# Designing a minibinder for a DUF1987 domain

The target is a DUF1987 domain-containing protein from Bacteroidota.

Target sequence: MKDLVLLTSPETPYFPEIRCYYNSAECRIMGESYMEDARKFYNPITEWIQQMLESEGKIKLSVRLIYFNTSTSRTLLQMLKMLALYRQKGANIQIEWSYPAEDPDLKNDIEDLCQEAGIDAHLIPM

Starting binder sequence: SLFPLPPGSPYIVVGDGEIKPSPEVYKYITKEKFKELIELLKKLIKASDDEVEKVLDEIKDFLEKNKLPIYVIVDIGN

In silico complex, binder last:
């Protein structure tokens, strides 16, 4: 199973940086998420996570998005629902979700997503 | 490609021991800087599992320092 990476720079518009590492069973999503069709963008990431869960029964997902649009919110909800189902089947799932300490509205949005999906995340002010 | 980037985006795909730049890359980088970037990408291909994150950080720092609007897509492993 391969590592999956998308590197960005400050000059590239509005796609988050992605780093998924097989040997540590870890997936990181960082930056901002503005894409119009988030489902298409996140599909390879979701497939990577499913393969990790099927093969090793564990994942650490780290999300550090300072902003995400409605399309991303819907896509993340679907990803969280999938994670909840795998946890119900006995998978070891850790979710860390960092948010700007000055943005309590974003924190509330993240909490609402996790509650709707039926899975807890560790929320980290940054 | 693995990620559906906007049409006309400059990107480089690294995988299967190959480095495949899109044609748009050459609009945004000098030959000298492109050569430096390729050496970092070759280093990534050769990196051990313990070194991959460090080499990715070096590539990201290079993109940022040189203000290169280039995506790097990596699909590596055995």
């Amino acid at each position: 199973m391969k590592d999956l990476v998308l590197l960005t720079s400050p000059e590239t518009p509005y796609f988050p940086e992605i780093r998924c590492y097989y040997n540590s069973a870890e997936c990181r999503i960082m930056g901002e998420s503005y894409m119009e069709d988030a489902r298409k963008f996140y599909n390879p990431i979701t497939e990577w996570i499913q393969q990790m869960l099927e093969s090793e029964g564990k994942i650490k997902l780290s999300v550090r998005l300072i902003y995400f649009n409605t399309s991303t919110s819907r896509t993340l909800l679907q990803m969280l629902k999938m994670l909840a189902l795998y946890r119900q089947k006995g998978a070891n799932i850790q979710i860390e979700w960092s948010y700007p300490a000055e943005d309590p509205d974003l924190k509330n949005d993240i909490e609402d997503l996790c509650q709707e999906a039926g899975i807890d995340a560790h929320l980290i002010p940054m | 490609s693995l990620f559906p980037l906007p049409p006309g985006s400059p990107y480089i795909v690294v995988g299967d021991g190959e480095i495949k730049p899109s044609p748009e890359v050459y609009k945004y980088i000098t030959k000298e800087k492109f050569k430096e970037l390729i050496e970092l990408l070759k280093k990534l291909i050769k990196a051990s599992d313990d070194e991959v994150e460090k080499v990715l950080d070096e590539i990201k720092d290079f993109l940022e320092k040189n203000k290169l609007p280039i995506y790097v897509i990596v699909d590596i492993g055995n």

All structures and binding effects here are computed rather than measured, and they may be mistaken.

## 1. Lys67 to Gln

Q: The starting design is our first reference. Its Lys67, in a loop, rests against the target's Glu11. What happens if it becomes Gln?

A: The replacement is predicted to be neutral, so the reference stays. Gln keeps the contact, suggesting that a positive charge is unnecessary here.

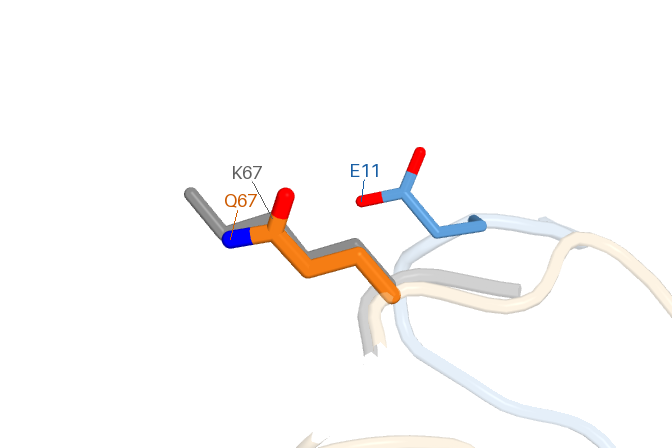
Lys67 to Gln beside the target's Glu11, with the old side chain in gray, the new one in orange and target residues in blue. Here and below, any dashes link polar atoms that lie close in one sampled model; the discussion ignores those that don't recur across predictions.

## 2. Asp57 to Tyr

Q: Asp57, in the binder's third helix, forms a salt bridge with the target's Arg19. Can Tyr take its place?

A: This is expected to reduce affinity sharply, and Asp stays. Tyr finds no stable contact with the target, and the lost charge pairing is the likely cost.

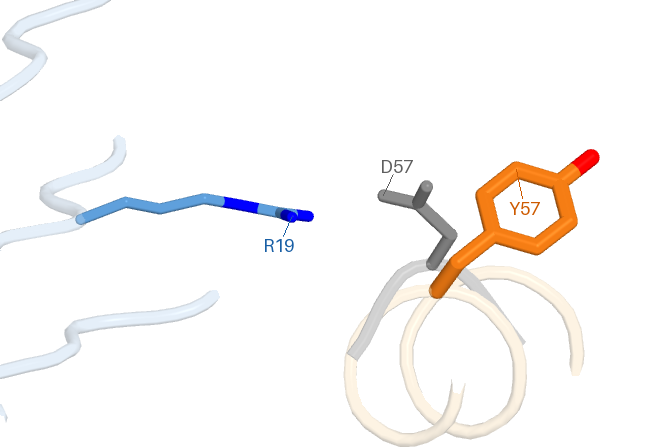
Asp57 to Tyr, with the target's Arg19.

## 3. Glu53 to Arg and Asp57 to Met

Q: On the same helix, Glu53 touches the target's Tyr21 and pairs with its Arg28, while Asp57 pairs with Arg19. What if they become Arg and Met?

A: The variant scores far below the reference and is dropped. Arg53 keeps the Tyr21 contact, hydrogen-bonds to the target's Ser24 and pairs with its Glu26, but sits near the like-charged Arg28. Met57 has no lasting partner. Removing both acids probably suits these arginines poorly, though neither replacement's share is isolated.

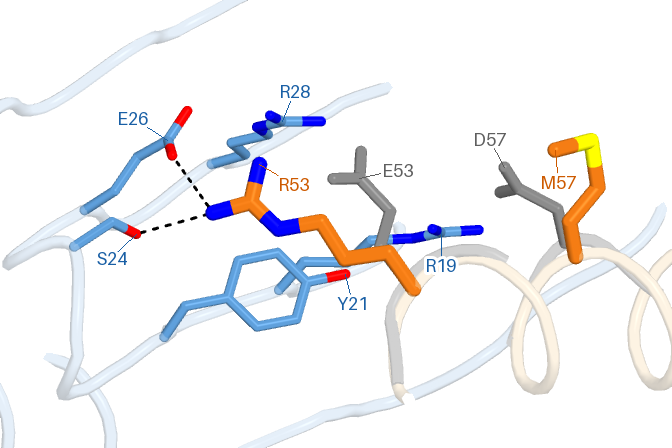
Glu53 to Arg and Asp57 to Met, with the target's Arg19, Tyr21, Ser24, Glu26 and Arg28.

## 4. Asp16 to Leu and Asp75 to Glu

Q: The binder's loop residue Asp16 forms a salt bridge with the target's Lys2, while Asp75, in its third strand, only grazes Lys2 and Asp3. How do Leu16 and Glu75 compare?

A: No change in affinity is expected, and neither is kept. Leu16 makes no steady target contact, but the longer Glu75 now pairs with Lys2, so one bridge may substitute for the other.

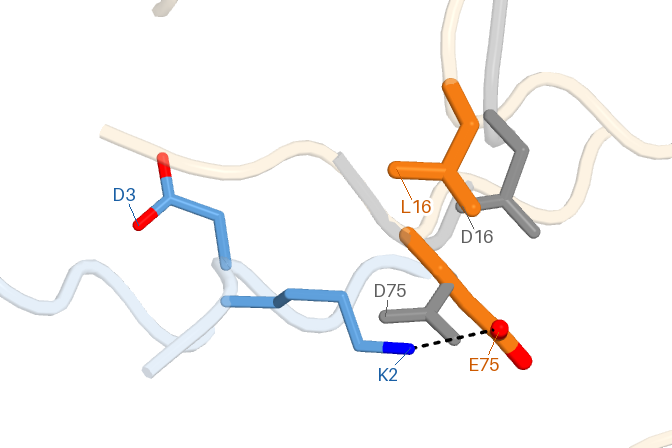
Asp75 to Glu and Asp16 to Leu, with the target's Lys2 and Asp3.

## 5. Leu56 to Phe

Q: The binder's helical Leu56 lies against the target's Val5, Leu7 and Tyr21. What does the larger Phe do there?

A: Phe is predicted to weaken binding, so Leu stays. The ring keeps those neighbors and adds Arg19, and the binder's Phe3 gains the target's Val5. However, Phe3 loses Pro44, the binder's Asp49 no longer nestles against Asn23, and its Lys60 loses a hydrogen bond to Thr8's backbone. The extra bulk may shift how the binder sits.

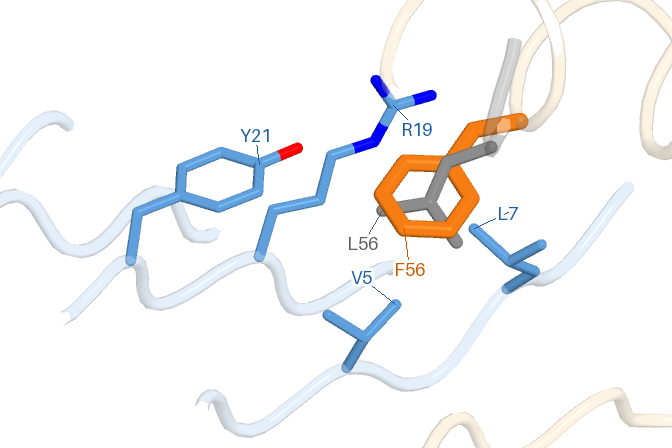
Leu56 to Phe, with the target's Val5, Leu7, Arg19 and Tyr21.

## 6. Glu64 to Asp

Q: Glu64, in the binder's third helix, touches the target's Pro10. Does shortening it to Asp matter?

A: The variant scores about level with the reference, which stands. Asp still reaches Pro10, and the binder's Leu56 leaves the target's Leu7 at no evident cost.

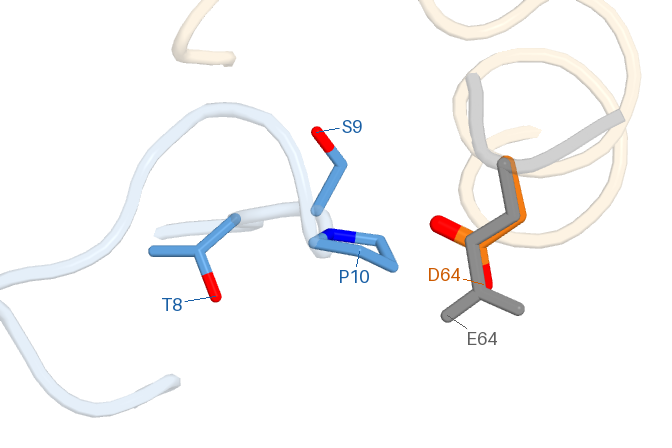
Glu64 to Asp, with the target's Thr8, Ser9 and Pro10.

## 7. Leu56 to His and Lys60 to Met

Q: The binder's Leu56 contacts the target's Val5, Leu7 and Tyr21, and its Lys60 bonds to Thr8's backbone and pairs with Glu17. What follows from His56 with Met60?

A: Together they are predicted to be neutral and are not adopted. His retains Leu's contacts and adds a hydrogen bond to Tyr21. Met gives up Lys's polar bonds but lies along Leu7, Thr8 and Glu17. Gains may offset losses, which include the binder's Phe3 leaving the target's Pro44.

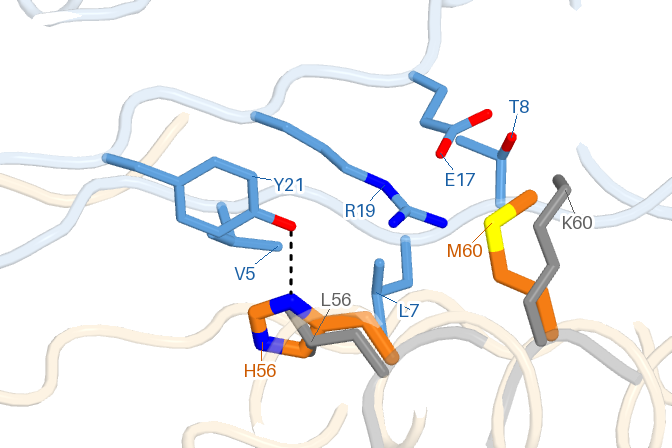
Leu56 to His and Lys60 to Met, with the target's Val5, Leu7, Thr8, Glu17, Arg19 and Tyr21.

## 8. Phe3 to Asn and Tyr71 to Asn

Q: The binder's loop residue Phe3 nestles among the target's Leu4, Leu6, Ile18, Phe41, Pro44 and Ile45. Its strand residue Tyr71 covers Leu6, Thr8, Thr12 and Phe15. What if both become Asn?

A: Binding is predicted to weaken greatly, and both rings stay. Asn3 only brushes the target's Lys40, while Asn71 hydrogen-bonds to the backbone of its Ser9. Small polar side chains probably cannot cover these largely hydrophobic surfaces, although which loss matters more is unresolved.

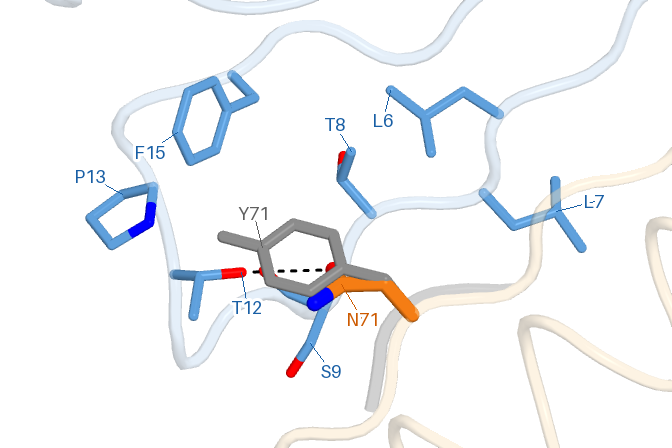
Tyr71 to Asn, with the target's Leu6, Leu7, Thr8, Ser9, Thr12, Pro13 and Phe15.

## 9. Val72 to Thr

Q: The binder's strand residue Val72 touches the target's Leu7, and their backbones are hydrogen-bonded. How does Thr fare?

A: It is expected neither to help nor to hurt, so Val remains. Thr preserves both interactions, probably because it shares Val's branched, strand-friendly shape.

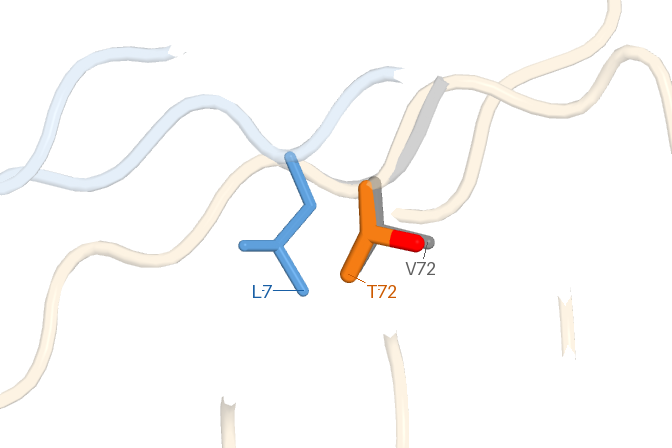
Val72 to Thr, with the target's Leu7.

## 10. Pro6 to His

Q: Pro6, in a binder loop, leans on the target's Phe15. What does His change?

A: The predicted effect is neutral, and the reference holds. His touches the target's Tyr14 as well as Phe15, but the added contact brings no apparent benefit.

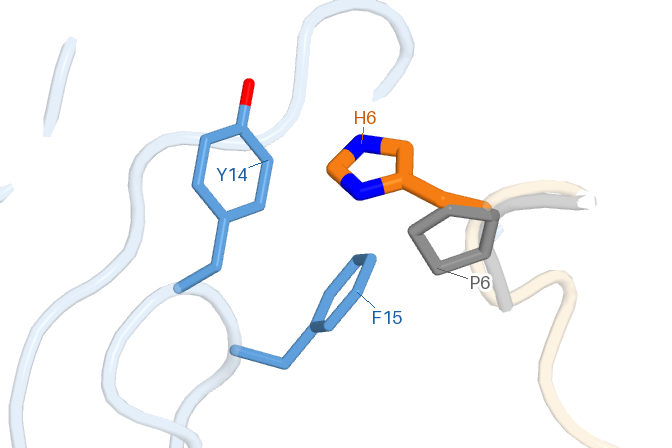
Pro6 to His, with the target's Tyr14 and Phe15.

## 11. Leu56 to Phe and Ile70 to Trp

Q: The binder's Leu56 meets the target's Val5, Leu7 and Tyr21, while its loop residue Ile70 skims Leu7 and Thr12. What comes of pairing Phe56 with Trp70?

A: The pair is predicted to be strongly deleterious and is discarded. Phe again adds Arg19, and the binder's Lys60 again loses its bond to the target's Thr8. Trp makes only glancing contacts. Phe alone cost less, so Trp probably adds a penalty, though the contacts do not show why.

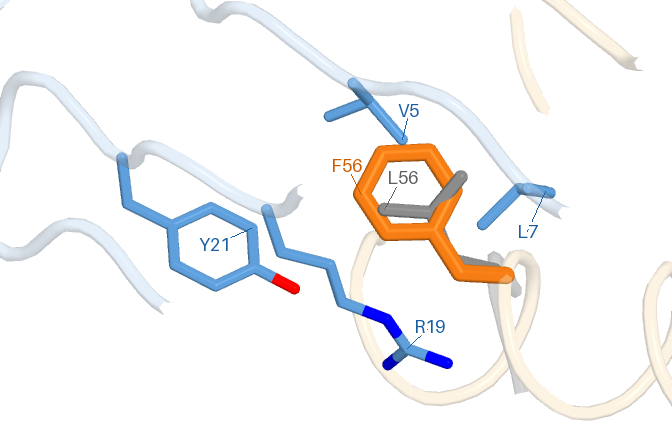
Leu56 to Phe, with the target's Val5, Leu7, Arg19 and Tyr21.

## 12. Glu53 to Asp and Ile70 to Val

Q: The binder's Glu53 engages the target's Tyr21 and Arg28, and its Ile70 lightly touches Leu7 and Thr12. What if they shrink to Asp and Val?

A: This variant scores about the same as the reference and is not kept. Asp53 pairs with both Arg19 and Arg28 and hydrogen-bonds to Tyr21. Val70 stays peripheral, and the binder's Lys60 loses its Thr8 bond. Either acid seems able to serve at position 53.

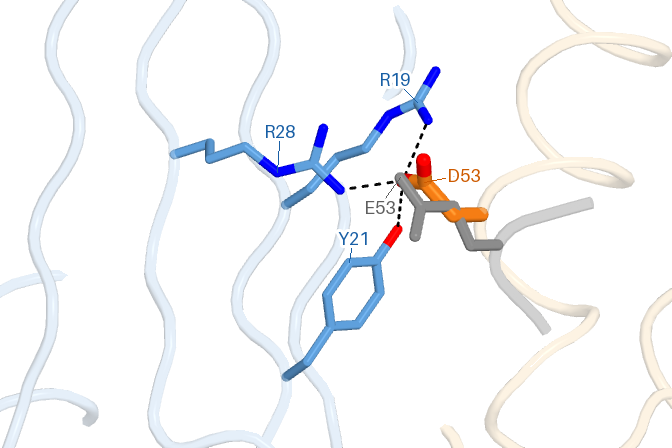
Glu53 to Asp, with the target's Arg19, Tyr21 and Arg28.

## 13. Pro4 to Asn and Ile70 to Met

Q: The binder's loop residue Pro4 rests on the target's Lys40 and Phe41, while its Ile70 skims Leu7 and Thr12. How do Asn4 and Met70 compare?

A: The pair is expected to enhance affinity, and this variant becomes the reference. Asn4 keeps only Lys40, Met70 remains marginal, and the binder's Leu56 loses the target's Leu7. These contacts do not explain the gain, and neither replacement can be credited alone.

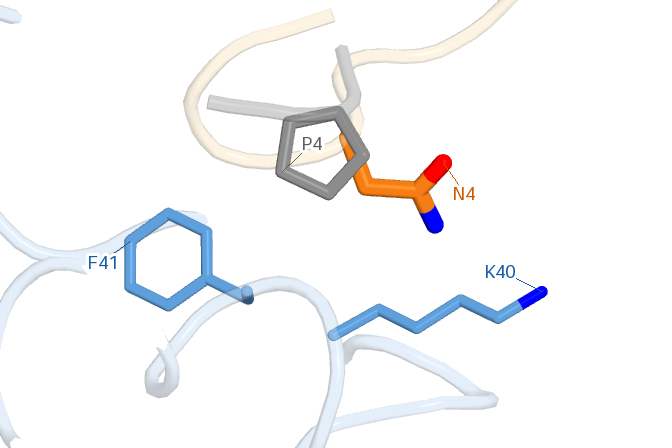
Pro4 to Asn, with the target's Lys40 and Phe41.

## 14. Asp75 to Gln

Q: In the new reference, the binder's strand residue Asp75 touches the target's Lys2. What does Gln do here?

A: Gln is predicted to strengthen binding and joins Asn4 and Met70 in the reference. It lies against the target's Leu4 instead. An uncharged side chain may better suit a spot near both Leu4 and the acidic Asp3; the earlier Glu, tried with Leu16, kept the charge and brought no gain.

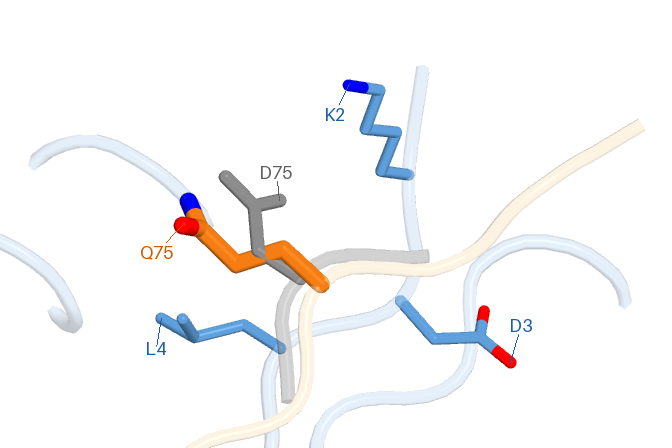
Asp75 to Gln, with the target's Lys2, Asp3 and Leu4.

## 15. Leu56 to Ile and Asp57 to Val

Q: The binder's Leu56 now contacts the target's Val5, Arg19 and Tyr21, and its Asp57 still pairs with Arg19. What happens with Ile56 and Val57?

A: The combination is expected to hurt and is set aside. Ile touches only Leu7, Val has no steady partner, and hydrogen bonds to the target's Thr8 and Ser9 disappear. The binder's Glu53 picks up Arg19, perhaps explaining why the penalty is milder than in the other variants lacking Asp57.

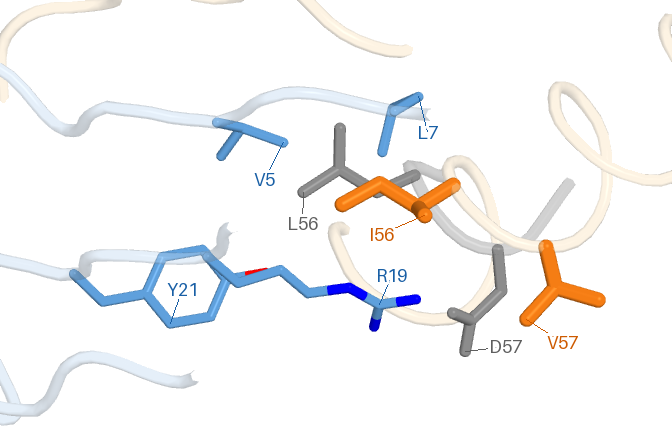
Leu56 to Ile and Asp57 to Val, with the target's Val5, Leu7, Arg19 and Tyr21.

## 16. Lys67 to Tyr

Q: The binder's Lys67 still lies beside the target's Glu11. Does a Tyr ring make a difference?

A: Predicted binding is essentially unchanged, so Lys stays. Tyr keeps the contact, as Gln did, suggesting a tolerant position.

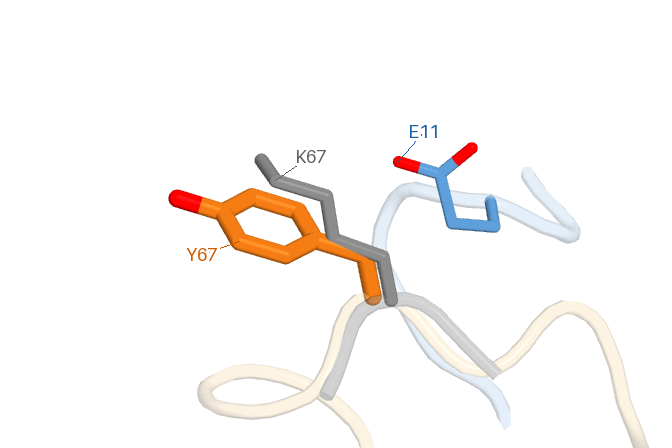
Lys67 to Tyr, with the target's Glu11.

## 17. Val74 to Tyr

Q: The binder's strand residue Val74 touches the target's Val5 and hydrogen-bonds to it backbone to backbone. What if it becomes Tyr?

A: The variant scores below the reference, and Val is retained. Tyr keeps both interactions and reaches the target's Asp3, but the binder's Ile76 loses its backbone bond to Asp3 and its Asp16 loses the bridge to Lys2. The large ring may pry apart the end of the strand pairing.

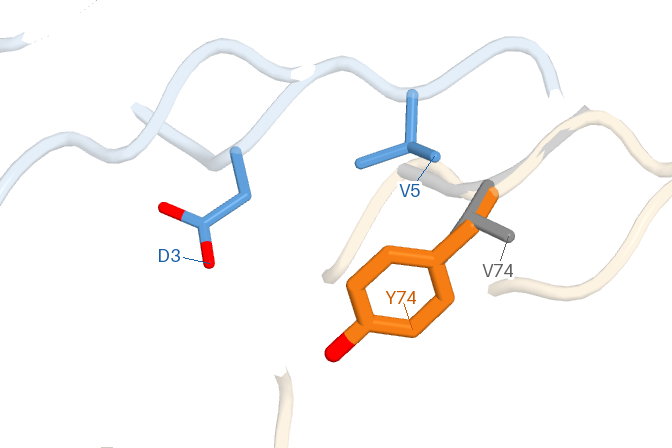
Val74 to Tyr, with the target's Val5 and Asp3.

## 18. Leu63 to Ile and Ile76 to Leu

Q: The binder's helical Leu63 grazes the target's Leu7 and Ser9, and its Ile76 bonds to Asp3 through the backbone. What does swapping Leu and Ile at both do?

A: The swap is predicted to be neutral and is not carried forward. Ile63 only brushes Ser9, and Leu76 keeps the backbone bond. The binder's Gln75 loses the target's Leu4 without evident cost, so that contact alone may not explain Gln's benefit.

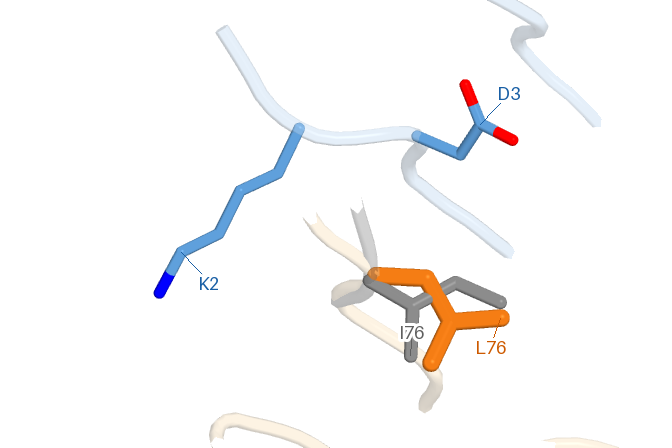
Ile76 to Leu, with the target's Lys2 and Asp3.

## What this target wants from a binder

The best design carries Pro4 to Asn, Ile70 to Met and Asp75 to Gln. It scores far above the start, and its interface is predicted with confidence.

Final binder sequence: SLFNLPPGSPYIVVGDGEIKPSPEVYKYITKEKFKELIELLKKLIKASDDEVEKVLDEIKDFLEKNKLPMYVIVQIGN

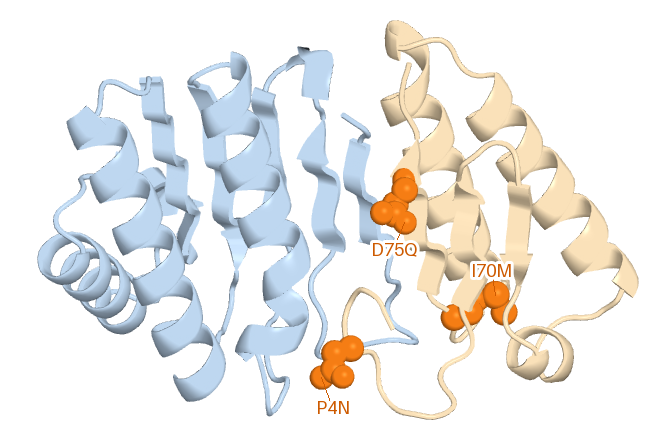
The final complex, with the target in pale blue, the binder in pale orange and side chains that differ from the start as orange spheres.

The predictions favor a binder strand whose positions 72, 74 and 76 pair with the backbone of the target's Leu7, Val5 and Asp3. Compact side chains suit it, with Val or Thr at 72 and Val at 74, and uncharged Gln is preferred to Asp at 75. They also favor keeping the binder's aromatic Phe3 and Tyr71, tested only together, over the hydrophobic surface around the target's Leu6, Phe15 and Phe41.

On the binder's helix, the predictions favor acids at 53 and especially 57, facing the target's Arg28 and Arg19, with Leu at 56 against Val5 and Tyr21. Asn4 and Met70 are favored as a pair, while binder positions 6, 64 and 67 appear tolerant.

The changes to avoid, by these predictions, are removing the charge at 57, making both aromatics small and polar, and introducing Phe at 56, Tyr at 74 or, probably, Trp at 70. Touching more of the target does not by itself improve predicted binding.